The surface this binder covers on acylphosphatase from Lactobacillaceae is made of helices and neighbouring loops, where small hydrophobic side chains lie among charged and polar ones. The binder is a nanobody (VHH) of 123 residues. All structures and binding outcomes here are computed predictions, and none comes from an experiment.

Target sequence: MRAVTLQASGRVQGVGFRWATKVAADKCGVNGIVRNLMDGSVFIEAEGEDQRVQVFIDVIKQSPTDFGKVNKLIVNDVEPQNYHNFRITN

Starting nanobody: EVQLVESGGGLVKPGGSLRLSCAASGRTFIIKGMAWFRQAPGKEREFVSAINRGGSTKYADSVKGRFTISRDNAKNSLYLQMNSLRAEDTAVYYCAASIFNVVSSLEELYDYWGQGTLVTVSS

Backbone model:
């Protein structure tokens, strides 16, 4: 079990990034949330099996949609929150 | 839609070589990561190798050092050079493609699959 937070900066709001992130999370088999932050970045919590979490990070780093671009990605390991699905919260 | 068609399978003796090809057609601009999987008779399908558009690769331990994955992005083609073939490499080999630019063994990430090409390694 691994849990991370991600903060993605770049062209990540208004381009379908959160929906594409949910699609990627569901395909990777990770749970958590994604939401926009007021500074224009996107915040993600993701948890699951270690390999699946790493694959998810790799997908986000490359942007899960062609319309987005991630210029910076901050990754922090955190304690699991025990999410049961992956949701868009804002 | 995207279609993937494998070719190059056949019968080969142990220690021999084969080169598999996979041609993508249709809306190929959405394809990012690509991979080879294989399924032997009576076994579950297993990961062989993956490559992303940037050329990063991953190999299953059982094929590392013997197989080389490559791609030609301009021709929308994927290749697998298989050297030092063994009886346990006998399987149907499948080409797979993802809308994500990943190098991954997770089958769930691959959106498009070919029909497969049979490789038989026998004395």
């Amino acid at each position: 079990m691994r849990a991370v937070t991600l903060q993605a900066s770049g062209r990540v709001q208004g381009v379908g990034f959160r929906w594409a992130t949910k699609v990627a999370a569901d395909k990777c088999g990770v749970n958590g949330i994604v939401r926009n932050l007021m500074d224009g970045s996107v915040f993600i919590e993701a948890e699951g099996e270690d390999q699946r979490v790493q694959v998810f990070i790799d997908v986000i780093k490359q942007s899960p949609t062609d319309f987005g671009k991630v210029n910076k990605l901050i990754v922090n390991d955190v304690e699991p929150q025990n999410y049961h699905n992956f949701r868009i919260t804002n | 839609e995207v279609q993937l068609v494998e070719s190059g399978g056949g019968l080969v003796k142990p220690g021999g070589s084969l080169r598999l090809s996979c041609a993508a057609s249709g809306r190929t601009f959405i394809i990012k990561g690509m991979a080879w999987f294989r399924q032997a008779p009576g076994k579950e399908r297993e990961f062989v190798s993956a490559i992303n558009r940037g050329g990063s690769t991953k190999y299953a331990d059982s094929v590392k050092g013997r197989f080389t994955i490559s791609r030609d992005n301009a021709k929308n083609s994927l290749y697998l050079q298989m050297n030092s073939l063994r009886a346990e490499d006998t399987a149907v080999y499948y080409c797979a493609a993802s809308i994500f630019n990943v190098v991954s063994s997770l089958e769930e990430l691959y959106d498009y699959w070919g029909q497969g090409t049979l490789v038989t390694v026998s004395s």

Residues are numbered sequentially along each chain, not by an antibody scheme. Each variant is made from the baseline, the best design up to that point, and compared with it.

The first variant combines p.Phe100Gln and p.Leu109Val in the binder's CDR3. Phe100 rests on target Ala24, Lys27, Val59 and Pro64, and Leu109 on target Lys27 and Val55. Is it true, as my colleague thinks, that predicted binding gets poorer?

Yes, far poorer, and the starting design remains the baseline. The variant cannot be placed reliably on the target. Both mutations remove hydrophobic surface, a plausible cause, but their effects cannot be separated.

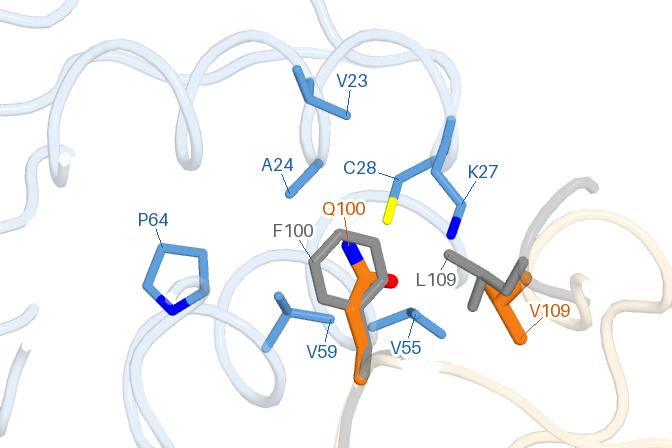
Binder mutations p.Phe100Gln and p.Leu109Val, with old side chains in gray, new ones in orange, and target residues including Ala24, Lys27, Val55 and Val59 in blue. The close-ups each come from a single predicted structure, whose polar contacts are dashed; the discussion ignores those that don't recur across predictions.

Binder Phe29 in CDR1 and Gly54 in CDR2 make no lasting contact with the target. True or false: p.Phe29Ser with p.Gly54Ser strengthens modelled binding?

False; the prediction is essentially unchanged, and the baseline stays. Neither serine engages the target, which probably explains why the pair is tolerated.

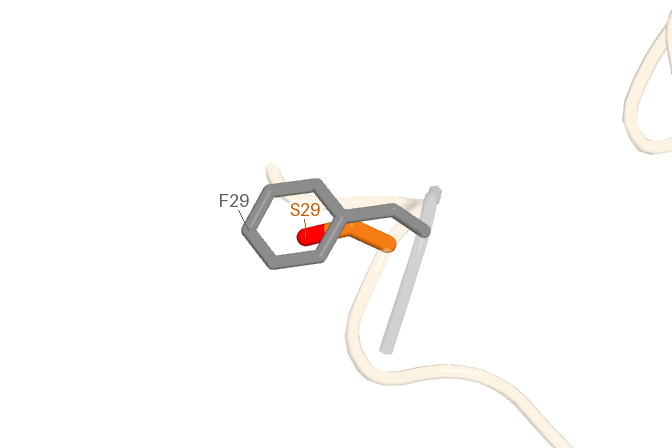
Binder mutation p.Phe29Ser, with no target residue near enough to draw.

In CDR3, Phe100 lies against target Ala24, Lys27, Val59 and Pro64, while Leu106 leans on target Arg52. Is p.Phe100Tyr with p.Leu106Ile positive, negative or null for predicted affinity?

Strongly positive in the prediction, and both mutations enter the baseline. Tyr100 keeps the same neighbours, and Ile106 reaches target Val55 as well as Arg52, although binder Glu108 loses its salt bridge to Arg52. Tyrosine preserves the ring while adding a hydroxyl, and isoleucine's earlier branch may fit the helix better. This variant alone cannot divide the credit.

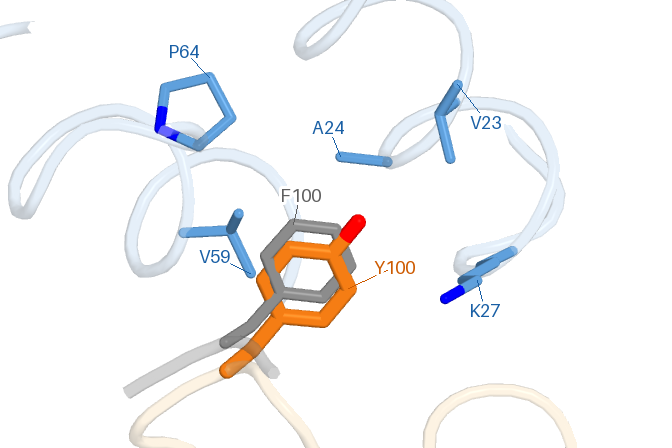
Binder mutation p.Phe100Tyr beside target Val23, Ala24, Lys27, Val59 and Pro64.

Lys32 in CDR1 forms a salt bridge with target Asp66. Which is expected to bind more strongly, p.Lys32Val or the baseline?

The baseline, by a wide computed margin, so lysine stays. No dependable binding arrangement emerges for the variant. Valine is short and uncharged and cannot pair with aspartate, which suggests that the salt bridge is an important anchor.

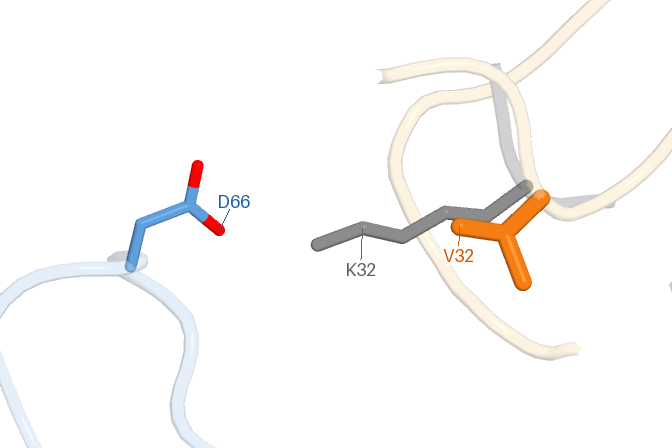
Binder mutation p.Lys32Val beside target Asp66.

Ile106 in CDR3 sits against target Arg52 and Val55. My colleague expects p.Ile106Met to weaken binding; does the prediction agree?

Yes, modelled binding is weaker, and isoleucine is kept. Met106 retains both neighbours and adds target Cys28. Elsewhere, binder Val102 meets target Asp58, binder Glu108 regains its bridge to Arg52, binder Leu109 trades target Lys27 for Val55, and binder Ser105 loses its hydrogen bond to target Gln51. The longer, more flexible methionine may unsettle the loop's fit despite the added contacts.

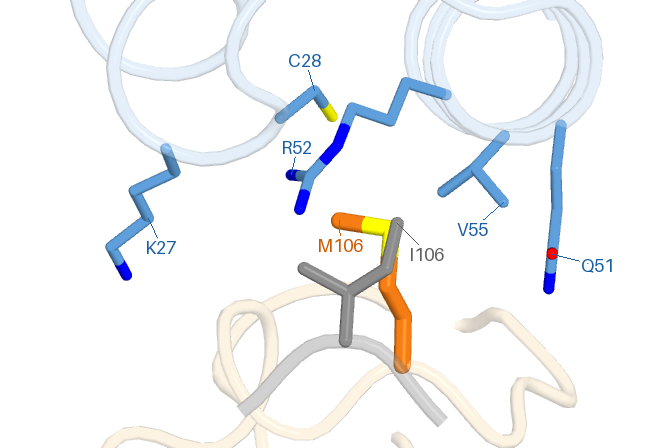
Binder mutation p.Ile106Met among target Lys27, Cys28, Gln51, Arg52 and Val55.

Binder Lys58 in CDR2 only grazes target Gln51, and Glu108 in CDR3 just brushes target Lys27 and Arg52. True or false: p.Lys58Ser with p.Glu108Asp improves predicted binding?

False; it comes out about the same, and neither mutation is carried forward. Ser58 has no persistent partner, while Asp108 settles against target Lys27. The old contacts are marginal and position 108 keeps its negative charge, so little seems to be at stake.

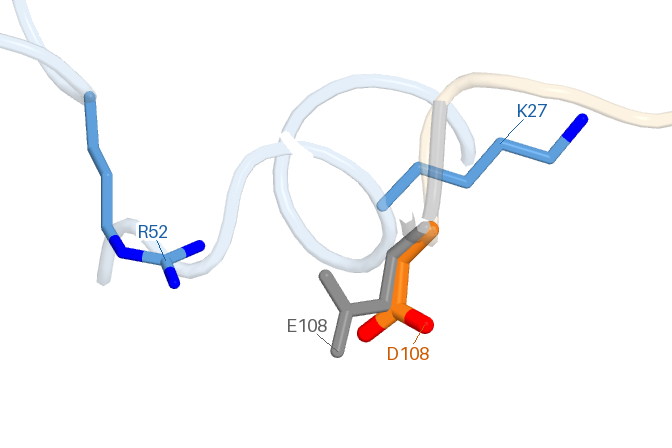
Binder mutation p.Glu108Asp near target Lys27 and Arg52.

Ser105 in CDR3 makes a hydrogen bond to target Gln51. How does p.Ser105Tyr rate for computed affinity: positive, negative or null?

Positive, and Tyr105 joins the baseline. It lies against Gln51 and forms a hydrogen bond to target Glu49, while binder Val102 gains contact with target Asp58. The likely advantage is that tyrosine offers a broad packing surface and also carries a hydroxyl farther than serine can.

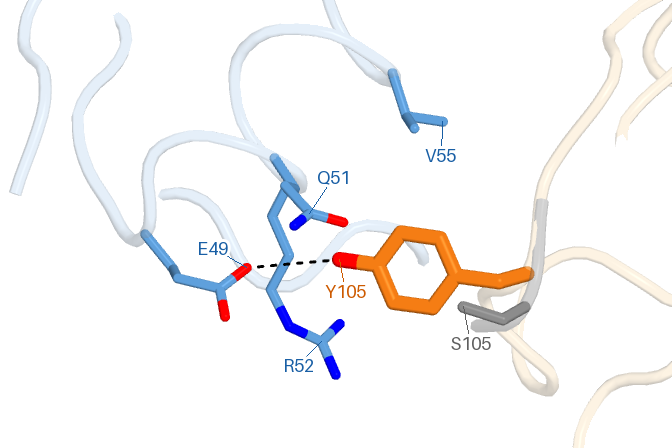
Binder mutation p.Ser105Tyr with target Glu49, Gln51, Arg52 and Val55.

Tyr100 in CDR3 covers target Ala24, Lys27, Val59 and Pro64. How does p.Tyr100Phe rank against the baseline?

The baseline is predicted to bind more strongly and is retained. Phe100 holds on to Ala24, Val59 and Pro64 but no longer touches Lys27. Binder Asn101 gains a hydrogen bond to target Gln62, and binder Val102 loses target Asp58. Because only the hydroxyl is removed, this variant isolates its value. It may suit the polar edge of the patch near Lys27, though no specific hydrogen bond is identified for it.

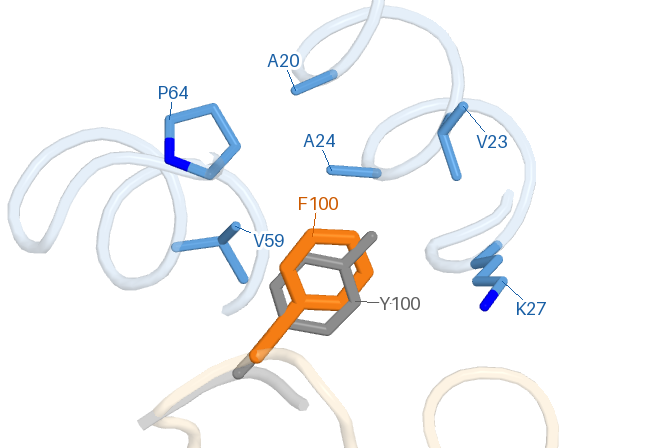
Binder mutation p.Tyr100Phe with target residues including Ala24, Lys27, Val59 and Pro64.

Val103 lies in CDR3 but has no stable contact with the target. Is my colleague right that p.Val103Pro lowers predicted affinity?

No, the variant is predicted to bind far more strongly and becomes the baseline. Pro103 has no regular target partner either, but binder Ile106 now reaches target Cys28. Proline restricts the backbone, so it may hold the loop in a shape that presents its neighbours well. Direct contacts alone do not explain so large a gain.

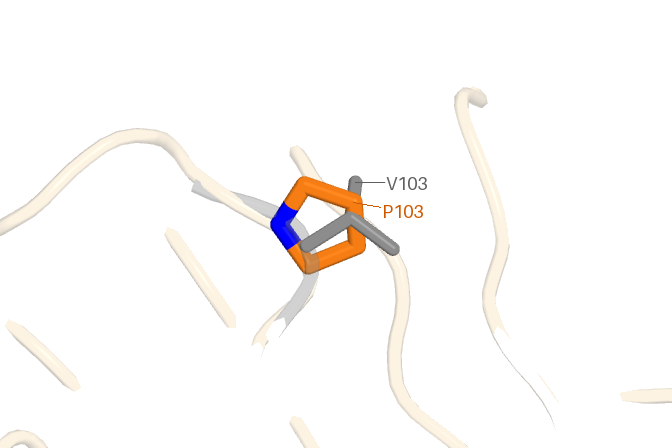
Binder mutation p.Val103Pro, with no target residue close enough to show.

Binder Tyr100 still occupies the patch formed by target Ala24, Lys27, Val59 and Pro64. True or false: p.Tyr100Trp strengthens computed binding?

False; it becomes much weaker, and tyrosine stays. Trp100 touches the same residues and adds target Val23, so lost contacts are not the explanation. The larger ring system may fit awkwardly, and it lacks tyrosine's hydroxyl.

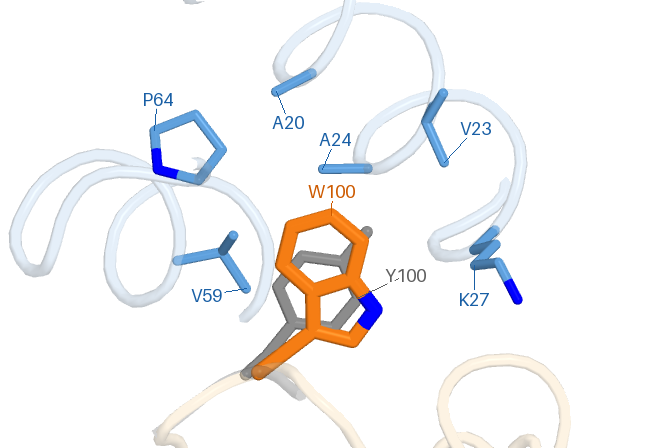
Binder mutation p.Tyr100Trp with target residues including Val23, Ala24, Lys27, Val59 and Pro64.

The mutation p.Tyr100Glu puts an acid in place of that same binder ring, next to target Ala24, Lys27, Val59 and Pro64. Is it positive, negative or null for expected affinity?

Strongly negative in the prediction, leaving the baseline as it is. Glu100 keeps only Val59, and binder Leu109 loses contact with target Cys28. No salt bridge to Lys27 appears, and a carboxylate probably pays heavily for shedding water on this largely nonpolar patch.

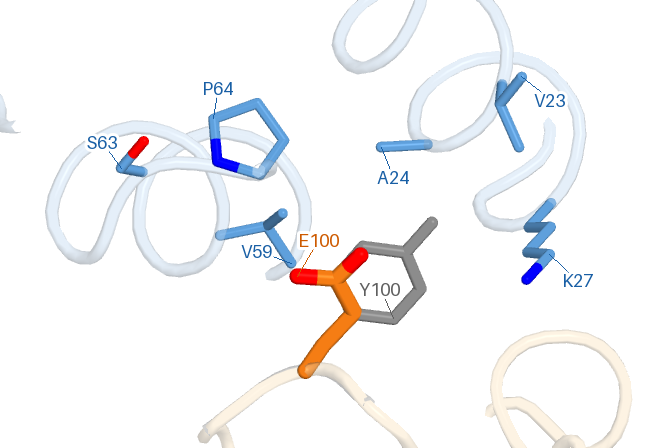
Binder mutation p.Tyr100Glu with target residues including Ala24, Lys27, Val59 and Pro64.

Leu109 in CDR3 now nestles against target Lys27 and Cys28. Between p.Leu109Asp and the baseline, which has the stronger modelled binding?

The baseline, by far, so leucine is kept. The variant has no reliable placement from which to read contacts. Aspartate might seem a natural partner for lysine, but this site probably needs hydrophobic packing against the cysteine and the hydrocarbon stem of the lysine.

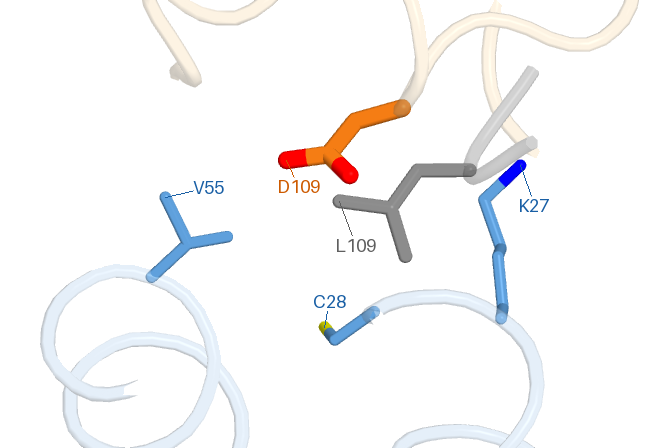
Binder mutation p.Leu109Asp near target Lys27, Cys28 and Val55.

In CDR3, Tyr105 hydrogen-bonds to target Glu49 and lies on target Gln51 and Val55, while Glu107 has no consistent contact. Does p.Tyr105Ser with p.Glu107Leu reduce predicted binding, as my colleague suspects?

Yes, sharply, and neither mutation is adopted. Ser105 makes only a hydrogen bond to Gln51, and Leu107 stays out of the interface. Losing the tyrosine is the likelier cause, given the earlier comparison at position 105, although Leu107 may contribute.

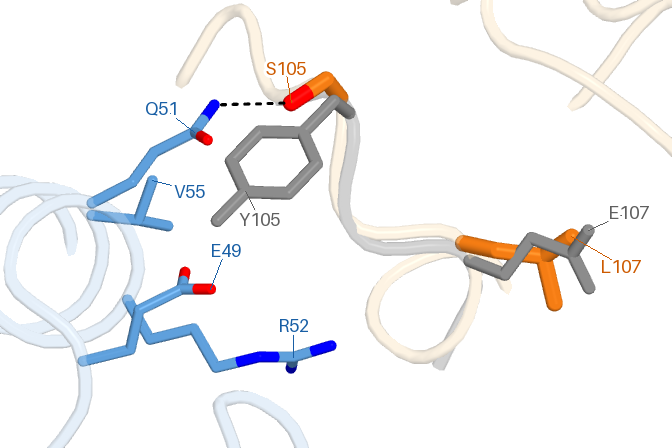
Binder mutations p.Tyr105Ser and p.Glu107Leu with target Glu49, Gln51, Arg52 and Val55.

Binder Arg53 in CDR2 has no enduring partner on the target. True or false: p.Arg53Asn raises computed affinity?

False; the two designs look equivalent, and the baseline stands. Asn53 does not engage the target either, so the long, positive side chain seems dispensable here.

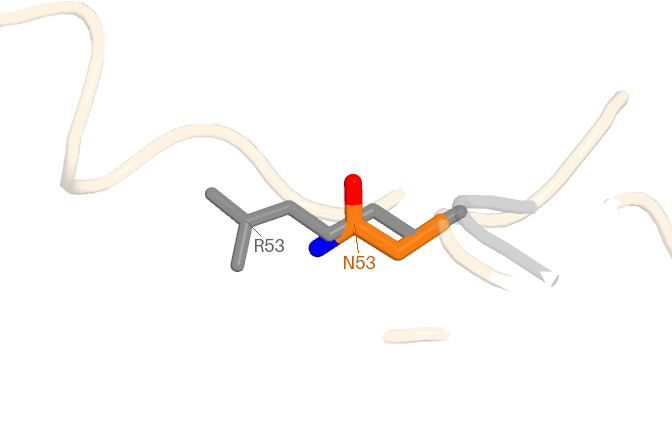
Binder mutation p.Arg53Asn, with no target residue within drawing range.

With p.Tyr100Lys, a positive side chain replaces the binder ring that rests on target Ala24, Lys27, Val59 and Pro64. Would you rate its predicted effect on affinity as positive, negative or null?

Heavily negative, and Tyr100 remains. The modelling finds no trustworthy bound position for this variant. Lysine lacks the flat aromatic face and would bring a like charge near target Lys27, either of which could account for the loss.

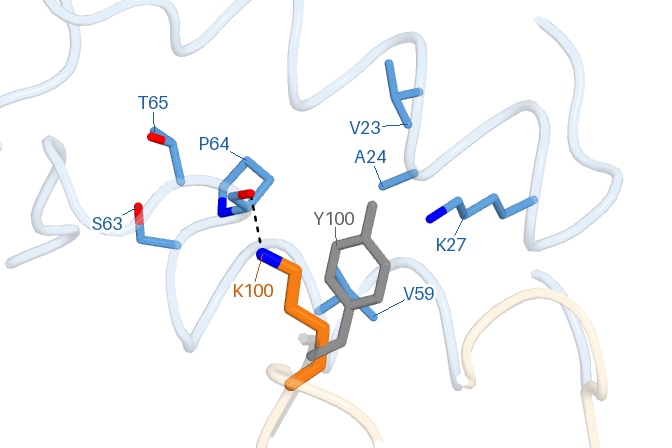
Binder mutation p.Tyr100Lys with target residues including Ala24, Lys27, Val59 and Pro64.

Val102 in CDR3 touches target Asp58 and Val59. Which ranks higher for predicted binding, p.Val102Pro or the baseline?

The baseline does, and valine stays. Pro102 keeps both contacts and adds target Gln62, to which binder Asn101 also forms a hydrogen bond. These contacts do not explain the decline. A proline directly before Pro103 may constrain the backbone unfavorably.

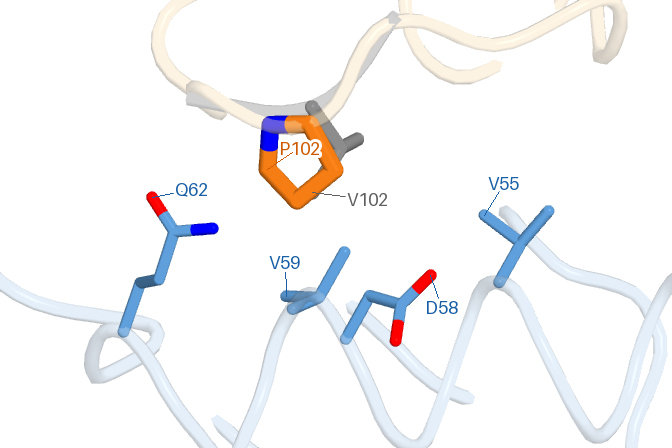
Binder mutation p.Val102Pro beside target Val55, Asp58, Val59 and Gln62.

Gly54 in CDR2 makes no sustained target contact, whereas Tyr105 in CDR3 meets target Glu49, Gln51 and Val55. My colleague thinks p.Gly54Asp with p.Tyr105Ser gives poorer modelled binding; is that so?

Yes, much poorer, and the baseline is unchanged. Asp54 finds no partner, Ser105 has only its hydrogen bond to Gln51, and binder Ile106 loses target Cys28. The missing tyrosine is again the probable cause, though an effect of Asp54 cannot be excluded.

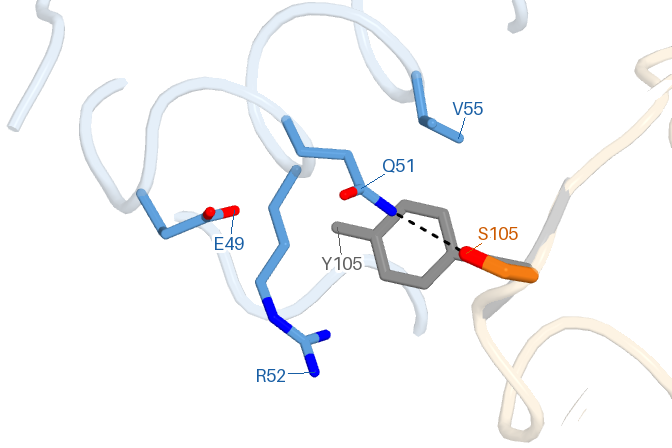
Binder mutation p.Tyr105Ser with target Glu49, Gln51, Arg52 and Val55.

Which design comes out best overall?

It is the one carrying p.Phe100Tyr, p.Val103Pro, p.Ser105Tyr and p.Leu106Ile, all in CDR3. Its predicted binding is far better than that of the starting nanobody, and its interface is modelled with confidence.

Final sequence: EVQLVESGGGLVKPGGSLRLSCAASGRTFIIKGMAWFRQAPGKEREFVSAINRGGSTKYADSVKGRFTISRDNAKNSLYLQMNSLRAEDTAVYYCAASIYNVPSYIEELYDYWGQGTLVTVSS

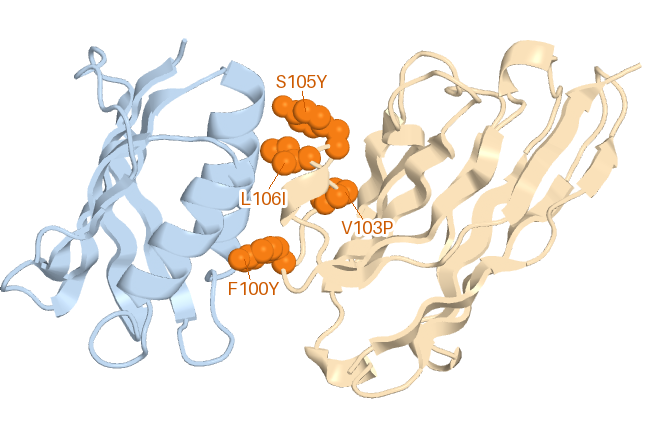
The whole final complex, with the target in pale blue, the binder in pale orange, and side chains that differ from the start as orange spheres.

So what does this target want from a binder?

The predictions favor a CDR3 that lays aromatic and aliphatic side chains across the target's helices. At binder position 100, over target Ala24, Lys27, Val59 and Pro64, they prefer tyrosine: phenylalanine does worse, and tryptophan or a charged residue far worse. They also favor tyrosine at 105, which reaches target Glu49 while covering Gln51 and Val55. Branched hydrophobic residues complete the packing, with binder Val102 on target Asp58 and Val59, Ile106 on target Cys28, Arg52 and Val55, and Leu109 on target Lys27 and Cys28. Proline is favored at 103, probably for the shape it gives the loop.

Salt bridges join binder Lys32 to target Asp66 and binder Asp111 to target Lys27, though only the former is tested by a mutation. The predictions argue against giving up Lys32, shrinking 105 to serine, or placing aspartate at 109, methionine at 106 or proline at 102. The serines tried at binder positions 29, 54 and 58, asparagine at 53 and aspartate at 108 make little difference. Extra contacts alone are a poor guide, since Trp100, Met106 and Pro102 each touch more of the target and are each predicted to bind it less well.